Scientist: The target is an Hpt domain-containing protein from Chitinophagaceae: MKNLNTHTPPFIVAPARELYDLSMLEEMDDAEYLHEMLAILLREAPKDLKEMKEALLVGNIDLVCQKAHKLKSSAGIIQAEKLVTIVDDIEVMGKNGATFNQLLCFIDNAALEYSCIEKALKIHLPELK

The starting nanobody, numbered sequentially along its chain, is: QVQLVESGGGLVQSGDSLRLSCTASGRSFDDLVLGWYRQAPGKRRELVADIFVNGRTGYADSVKGRFTISRDNTKDTVYLQMNSLKPEDTAVYYCNAIDVDTLEQYWGKGTQVTVSS

Modelled complex:
């Protein structure tokens, strides 16, 4: 009995969306460095998100933008493109007088996207804490 | 719990001004982010403006330069001054409060604003 359906899935099926891409770090060819950089990300990103939200609640938008800018750089290292887009939008909106509700929505979306990235990283690299 | 009561709606002509008021009771007004939303017939409710606990304001693009939100914490009242009104501003206007400690939202019952051409 031969496989009559030769329409195997497209040989190149790009994922609809990737949470991150570690290729930039992997080109360093140093597993210890890669794990150290990811450990720093996993430690600092939750703090940045928490401080960003706390800053919003008291109306300190300069700090919101500062934390969004820092997180954008960190997300860029792992090529987390959706997270980069969300935090870039936070920074732009904060500089252009966005409403409290708009900023809150985007900060919560950034936190949700980060949580998905964190879970995926810990499954893929279980030695991360 | 916060209760919100709007007033000041009505029928006006294009180009007129109108001032909405919303009085809050129940919780400390100082800890509320206050806002105005509106809903035109057949449309989703949309944010018009909000005002942070520290007095910073934000506006929807469609009302920038025409509407001003302000708050008077001594009267537990938030205002929406609406200038240069257009027929497309016709909607039910809702007061909204967000408690910054709990992020719970509270809504008024709304006040109708109708702008004739």
């Amino acid at each position: 009995m031969k496989n009559l359906n030769t329409h195997t899935p497209p040989f190149i099926v790009a994922p609809a969306r990737e949470l991150y891409d570690l290729s930039m770090l992997e080109e360093m060819d140093d597993a210890e460095y890669l794990h150290e950089m990811l450990a720093i990300l996993l430690r600092e990103a939750p703090k940045d998100l928490k401080e960003m939200k706390e800053a919003l609640l008291v109306g300190n938008i300069d700090l919101v933008c500062q934390k969004a800018h820092k997180l954008k750089s960190s997300a860029g290292i792992i090529q987390a493109e959706k997270l980069v887009t969300i935090v870039d939008d936070i920074e732009v909106m904060g500089k252009n007088g966005a409403t409290f509700n708009q900023l809150l929505c985007f900060i919560d979306n950034a936190a949700l996207e980060y949580s998905c990235i964190e879970k995926a990283l810990k499954i893929h690299l279980p030695e991360l804490k | 719990q916060v209760q919100l009561v709007e007033s000041g709606g009505g029928l006006v002509q294009s180009g007129d001004s109108l001032r909405l008021s919303c009085t809050a009771s129940g919780r400390s007004f100082d800890d509320l982010v206050l806002g105005w939303y509106r809903q035109a017939p057949g449309k989703r409710r949309e944010l018009v403006a909000d005002i942070f606990v520290n007095g910073r304001t934000g506006y929807a693009d469609s009302v920038k330069g025409r509407f001003t939100i302000s708050r008077d914490n001594t009267k537990d009242t938030v205002y929406l001054q609406m200038n240069s009104l257009k027929p497309e501003d016709t909607a039910v206007y809702y007061c909204n409060a967000i408690d910054v400690d709990t992020l719970e939202q509270y809504w008024g019952k709304g006040t109708q604003v109708t702008v004739s051409s």

Colleague: All structures and effects here come from computational prediction, and real binding may differ.

Scientist: What does N54T/R56H do in CDR2? The binder's N54 lies against target G59 and hydrogen-bonds to its backbone, while R56 rests on target I61.

Colleague: This design is predicted to bind far more weakly, with no reliable placement on the target. Threonine may be too short to reach that backbone, though histidine could share the blame. The starting design remains the parent sequence.

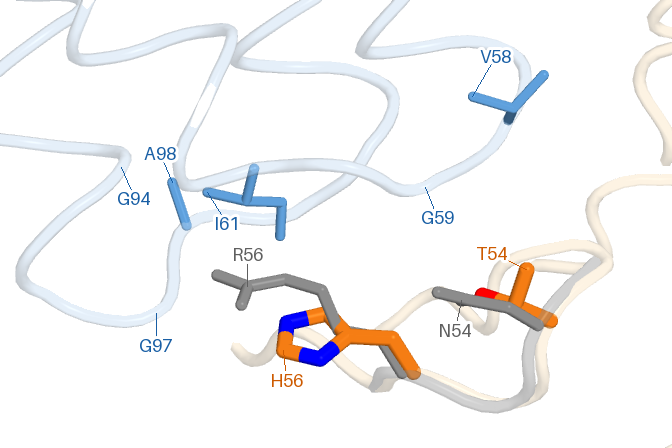
R56H/N54T near target G59 and I61, with old side chains in gray, new ones in orange and target residues in blue. Dashes in these pictures mark polar contacts in a single prediction; some don't hold up in repeat predictions, and the text doesn't count them.

Scientist: And F52M/N54Y? The binder's F52, also in CDR2, contacts target L56, G59, I61, T99 and F100.

Colleague: The modelled interface deteriorates sharply, leaving no dependable pose. Losing a flat ring from that largely hydrophobic patch could be costly, as could replacing a small amide with bulky tyrosine. Neither is kept.

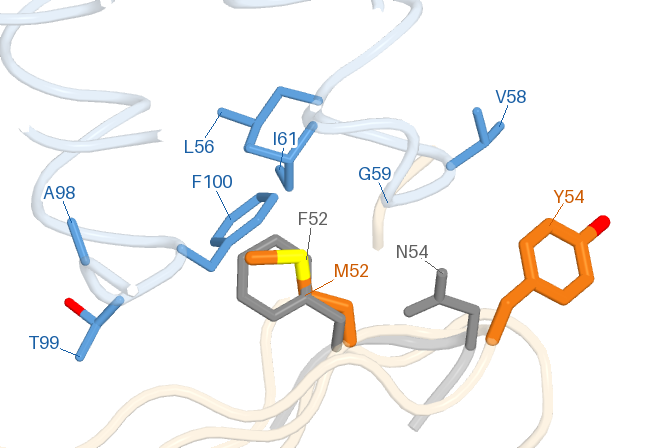
F52M/N54Y beside target L56, G59, I61 and F100.

Scientist: How about Y59L/D101N? The binder's Y59 in CDR2 only grazes target G97 and T99, and its D101 in CDR3 has no lasting contact.

Colleague: The pair is predicted to improve binding and enters the parent sequence. Leucine grazes the same residues and asparagine still has no steady partner, so the contacts don't explain the gain.

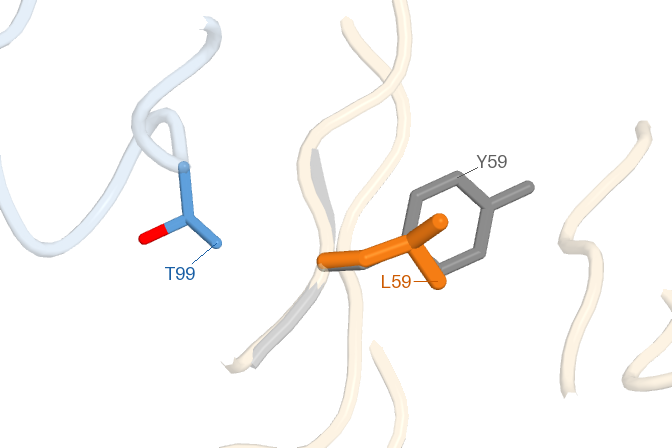
Y59L beside target T99.

Scientist: What happens with N54R/L103D? Besides the binder's N54, that changes its CDR3 leucine, which leans on target L57.

Colleague: It is predicted to weaken binding greatly, and the binder's position becomes uncertain. Aspartate puts a charge against a hydrophobic side chain, and arginine may be too long for the backbone bond at target G59. Both are dropped.

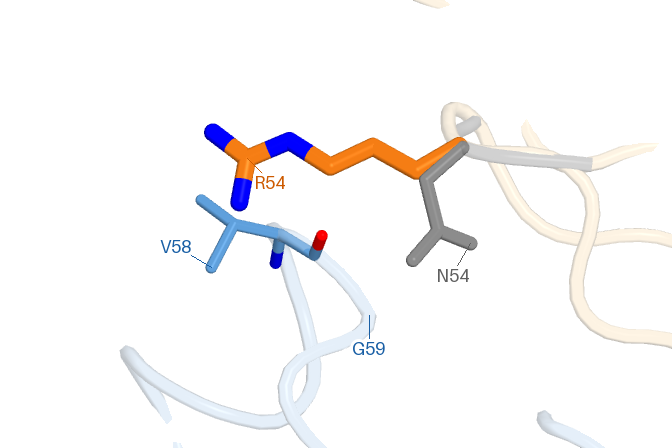
N54R near target V58 and G59, with the variant overlaid on the earlier pose.

Scientist: Take R56L alone, at the binder position touching target I61.

Colleague: That design is predicted to bind more tightly and becomes the parent sequence. Leucine keeps the contact, and plausibly offers isoleucine a hydrophobic neighbour without a charge to accommodate.

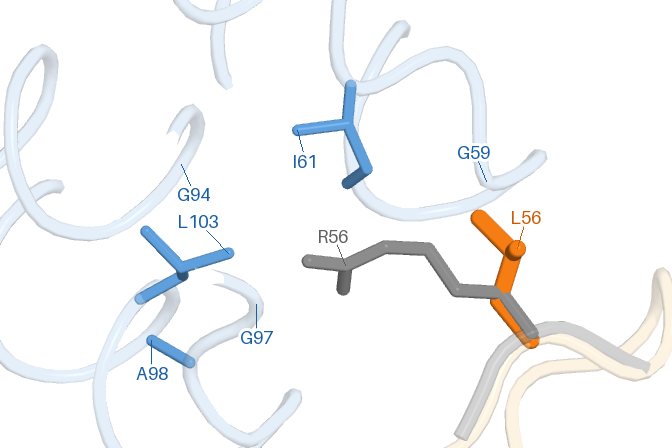
R56L beside target I61, G94 and G97.

Scientist: What of D50L/N54H? The binder's D50 in CDR2 sits against target T99 and F100 and hydrogen-bonds to the backbone of target F100 and N101. N54 still bonds to target G59.

Colleague: Together they are predicted to be very harmful, and no convincing complex forms. Leucine cannot accept hydrogen bonds, so those backbone groups probably lose their partner, while histidine may disturb the bond to G59. The parent sequence stays.

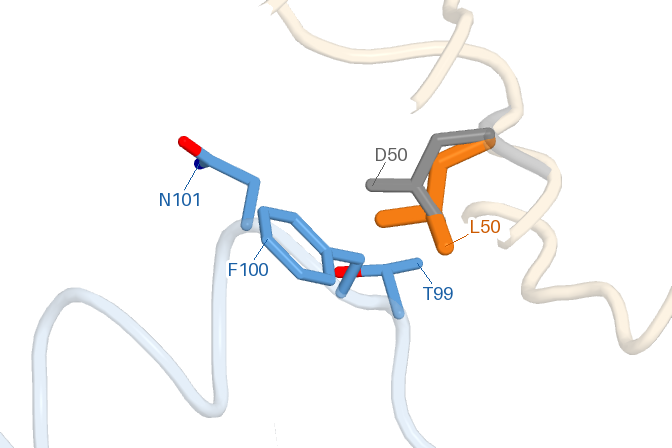
D50L near target T99, F100 and N101, with the variant superimposed on the earlier pose.

Scientist: And I98V/Q105R in CDR3? The binder's I98 touches target F100, and Q105 has no steady partner.

Colleague: The modelled interface improves, so both join the parent sequence. Valine still meets target F100, arginine hydrogen-bonds to target N101, and the binder's D50 gains another bond to that asparagine. Arginine's reach may build this polar network, though valine could also help the fit.

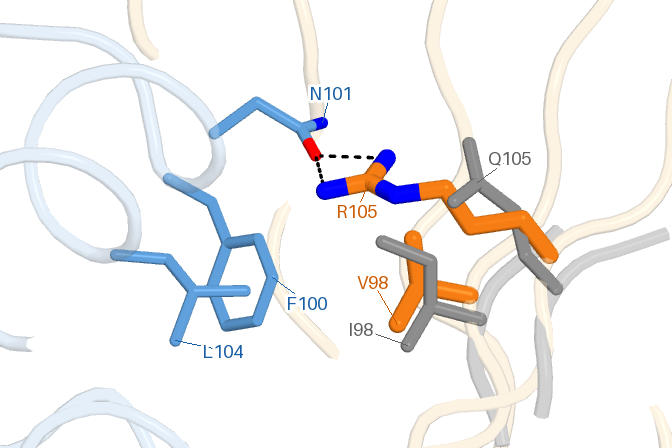
I98V/Q105R beside target F100, N101 and L104.

Scientist: What about L56R/R105Q? The binder's L56 contacts target I61, and R105 bonds to target N101.

Colleague: These are predicted to impair binding severely and are not kept. Arginine at 56 still touches I61, but glutamine makes no lasting contact. The binder's D50 loses its added bond to target N101, its framework L47 loses touch with that residue, and its L103 leaves target L57. The network around N101 seems to unravel.

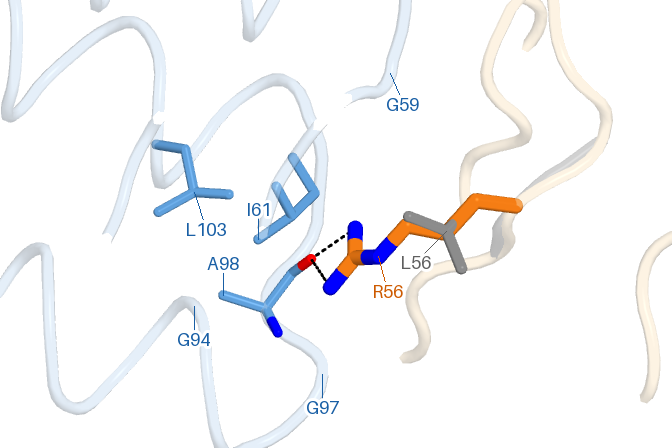
L56R near target I61, G94 and G97.

Scientist: Consider V33I in CDR1, where the binder's valine touches target F100.

Colleague: It is predicted to bind more weakly, so valine stays. Isoleucine still meets F100, but the binder's F52 loses target T99 and the binder's V100 loses target L57. The extra carbon probably nudges a snug interface apart.

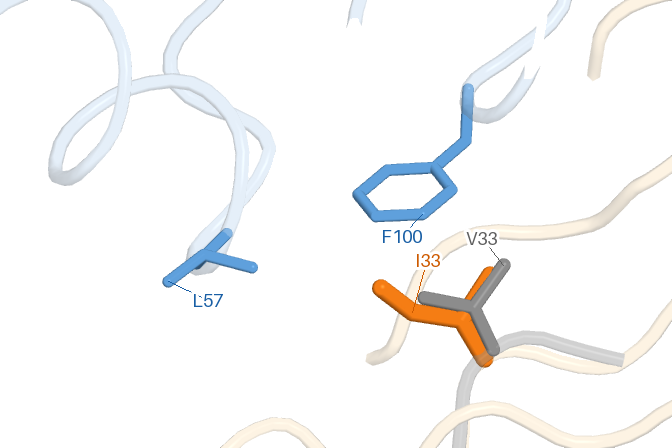
V33I beside target L57 and F100.

Scientist: And N54S/V98I? The binder's N54 now bonds to the backbone of both target V58 and G59, and its V98 contacts target F100.

Colleague: The combination is predicted to weaken binding and is set aside. Isoleucine keeps the F100 contact, but serine only brushes V58 and G59, and the binder's V53 loses its contact with target V58. Serine looks too short for those bonds, although isoleucine may contribute too.

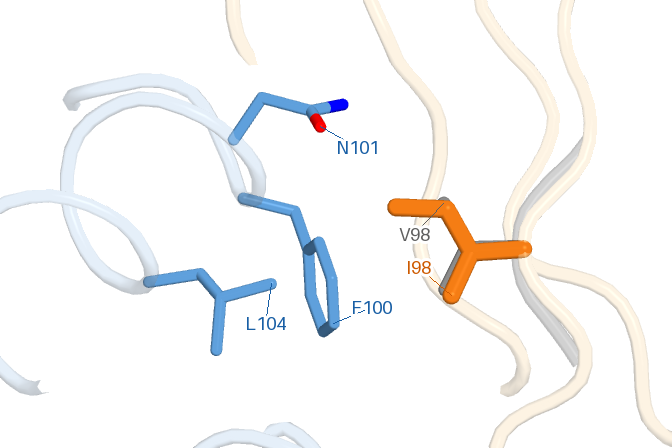
V98I beside target F100, N101 and L104.

Scientist: How does G58A/L103Q fare? The binder's G58 in CDR2 skims target G97, A98 and T99, and its L103 rests against target L57.

Colleague: The modelled interface deteriorates badly, with no trustworthy arrangement of the two proteins. Even a methyl group might crowd the target loop, and glutamine is a polar replacement for a hydrophobic contact. Neither carries forward.

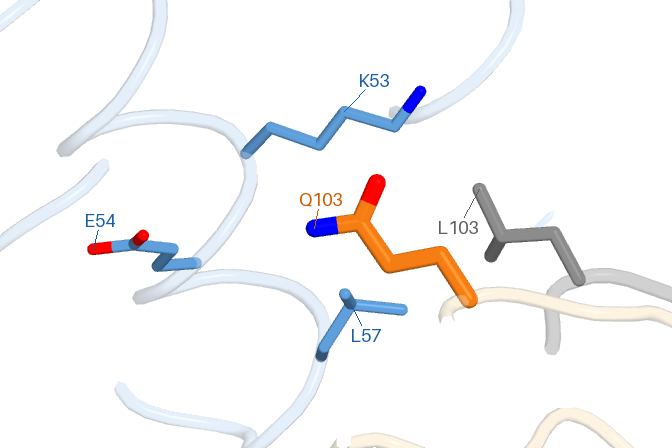
L103Q near target K53, E54 and L57.

Scientist: What about V33L, at the binder's CDR1 contact with target F100?

Colleague: Leucine is predicted to be highly harmful, leaving the pose unresolved, so valine stays. Together with the isoleucine result, this suggests little spare room, with leucine's different branching fitting worse still.

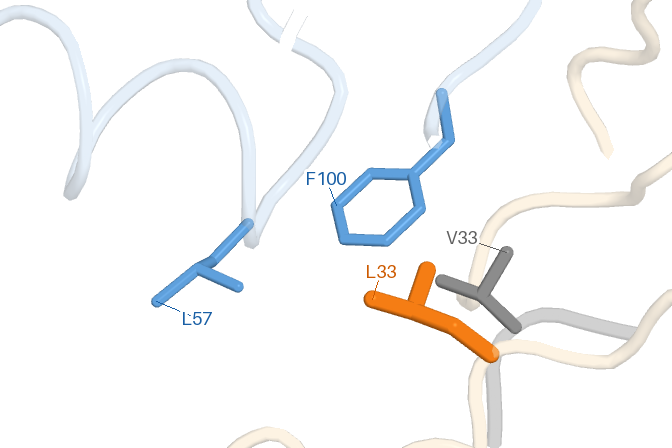
V33L beside target L57 and F100.

Scientist: And L56R by itself, changing the binder's contact with target I61?

Colleague: It is predicted to be harmless, with essentially no change, and the parent sequence keeps leucine. Arginine touches I61 and adds a hydrogen bond to the backbone of target G94, which may offset leucine's earlier advantage. This also points to R105Q as the main cause of the loss with L56R/R105Q.

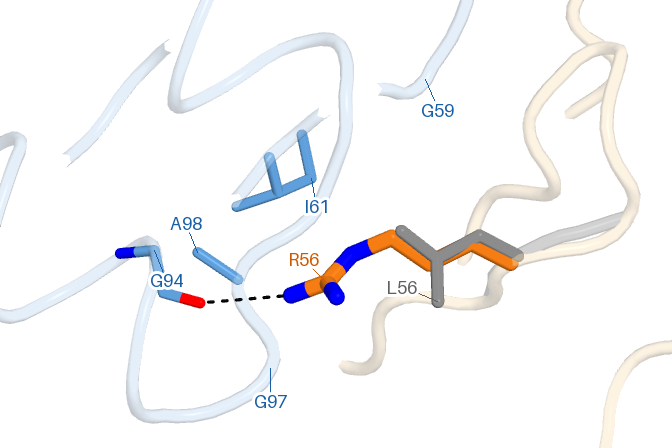
L56R beside target I61 and G94.

Scientist: What does F52L/L56M do? The binder's F52 spans target L56, G59, I61, T99 and F100, and the binder's L56 meets target I61.

Colleague: The design is predicted to bind much more weakly and is discarded. Methionine keeps the I61 contact, but leucine at 52 reaches only G59 and F100. Reduced coverage of that patch is the likelier cause.

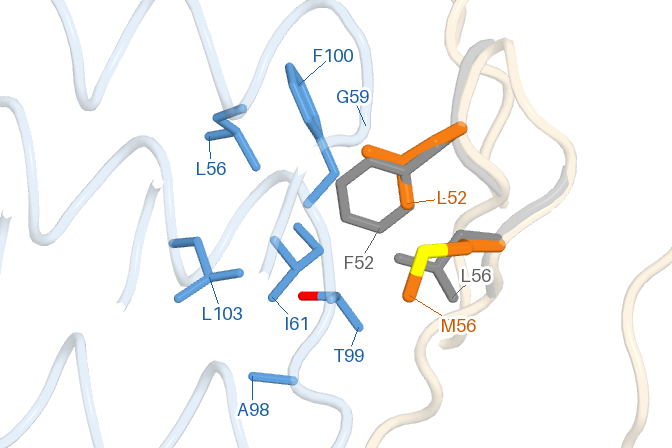
F52L/L56M among target L56, G59, I61, T99 and F100.

Scientist: Suppose the pair is F52L/T57Y. The binder's T57 in CDR2 only brushes target G97.

Colleague: That is predicted to impair binding greatly, and the parent sequence holds. Tyrosine still only brushes G97, while leucine retains just target F100. The binder's V53 loses target V58, its V100 loses target L57, and its N54 loses the bond to target G59. The ring at 52 may help seat its neighbours, though neither design isolates F52L.

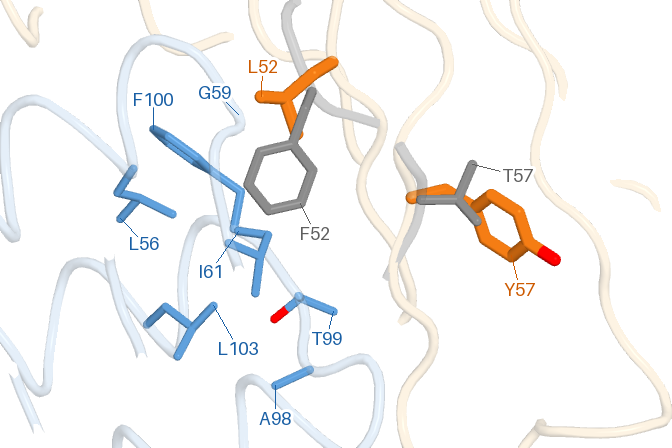
F52L/T57Y near target L56, G59, I61, T99 and F100.

Scientist: And N54S/G58N? The binder's N54 bonds to the backbone at target V58 and G59, and G58 lies lightly against target G97 through T99.

Colleague: The pair is predicted to be harmful and is left out. The binder adopts a different pose, with serine touching and hydrogen-bonding to target E51, and asparagine grazing target N60 and L63. Lost backbone bonds or crowding at 58 could displace it.

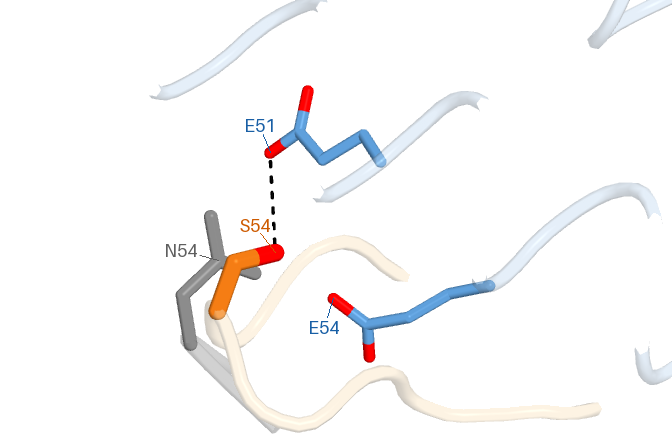
N54S near target E51 and E54, with the old binder overlaid on the new pose.

Scientist: What about G58N/L103F, changing that same binder glycine and the leucine against target L57?

Colleague: Binding is predicted to weaken drastically, with no credible pose, so neither is adopted. Phenylalanine is hydrophobic but may be too bulky, or position 58 may have no room for a side chain.

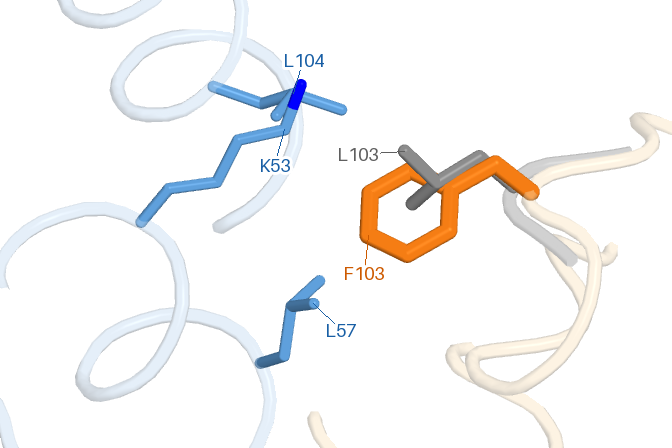
L103F near target K53, L57 and L104, with the variant placed on the earlier pose.

Scientist: And F52Y/V53P? The binder's F52 covers the patch around target I61 and F100, and its V53 touches target V58.

Colleague: The modelled interface deteriorates, and the parent sequence stands. Tyrosine hydrogen-bonds to the backbone of target L56 and touches L56, G59 and F100, but misses I61 and T99. Proline has no steady contact, the binder's N54 loses its bond to target G59, and its V100 leaves target L57. Either the hydroxyl or proline's constrained backbone may shift the loop.

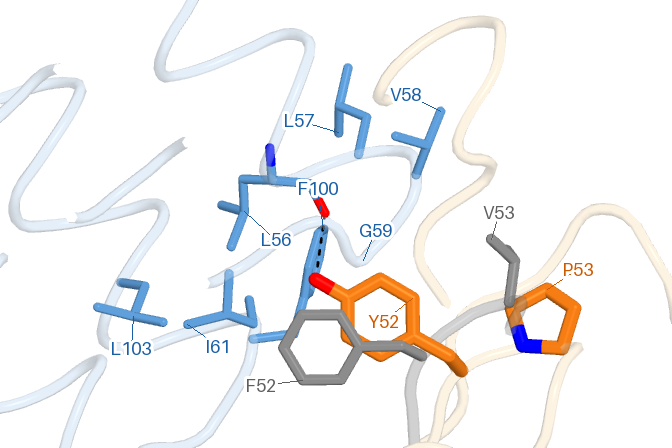
F52Y/V53P beside target L56, V58, G59, I61 and F100.

Scientist: Which design comes out best overall?

Colleague: The one carrying R56L/Y59L/I98V/D101N/Q105R, which has a confidently modelled interface and is predicted to bind far more tightly than the start: QVQLVESGGGLVQSGDSLRLSCTASGRSFDDLVLGWYRQAPGKRRELVADIFVNGLTGLADSVKGRFTISRDNTKDTVYLQMNSLKPEDTAVYYCNAVDVNTLERYWGKGTQVTVSS

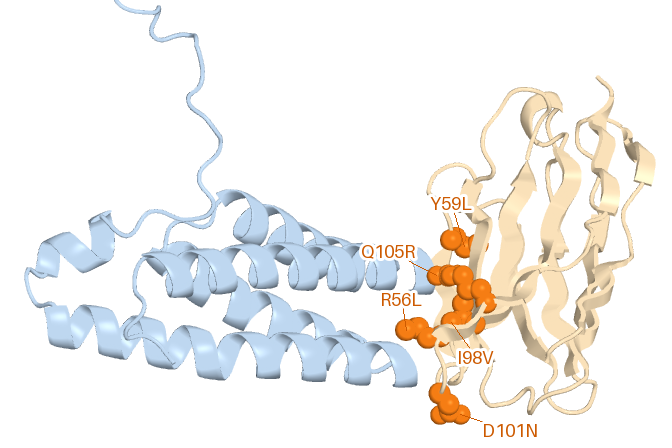
The whole final complex, with the target in pale blue, the binder in pale orange and side chains that differ from the start as orange spheres.

Scientist: So what does this target want from a binder?

Colleague: The predictions favor closely fitted hydrophobic contacts bordered by hydrogen bonds. Target F100 is met by the binder's V33, V98 and F52, whose ring also reaches target L56 and I61. The binder's V53 covers target V58, and its V100 and L103 cover target L57. Binder position 56 accepts leucine or arginine against target I61.

For polar contacts, they favor the binder's D50 against the backbone of target F100 and N101, its N54 against the backbone of target V58 and G59, and a long arginine at 105 reaching target N101.

The clearest things to avoid are enlarging the binder's V33 and returning R105 to glutamine. Replacing its D50, F52, V53, N54, G58 or L103 is also predicted to be harmful in every design that does so, but those substitutions come in pairs, so their individual costs remain uncertain.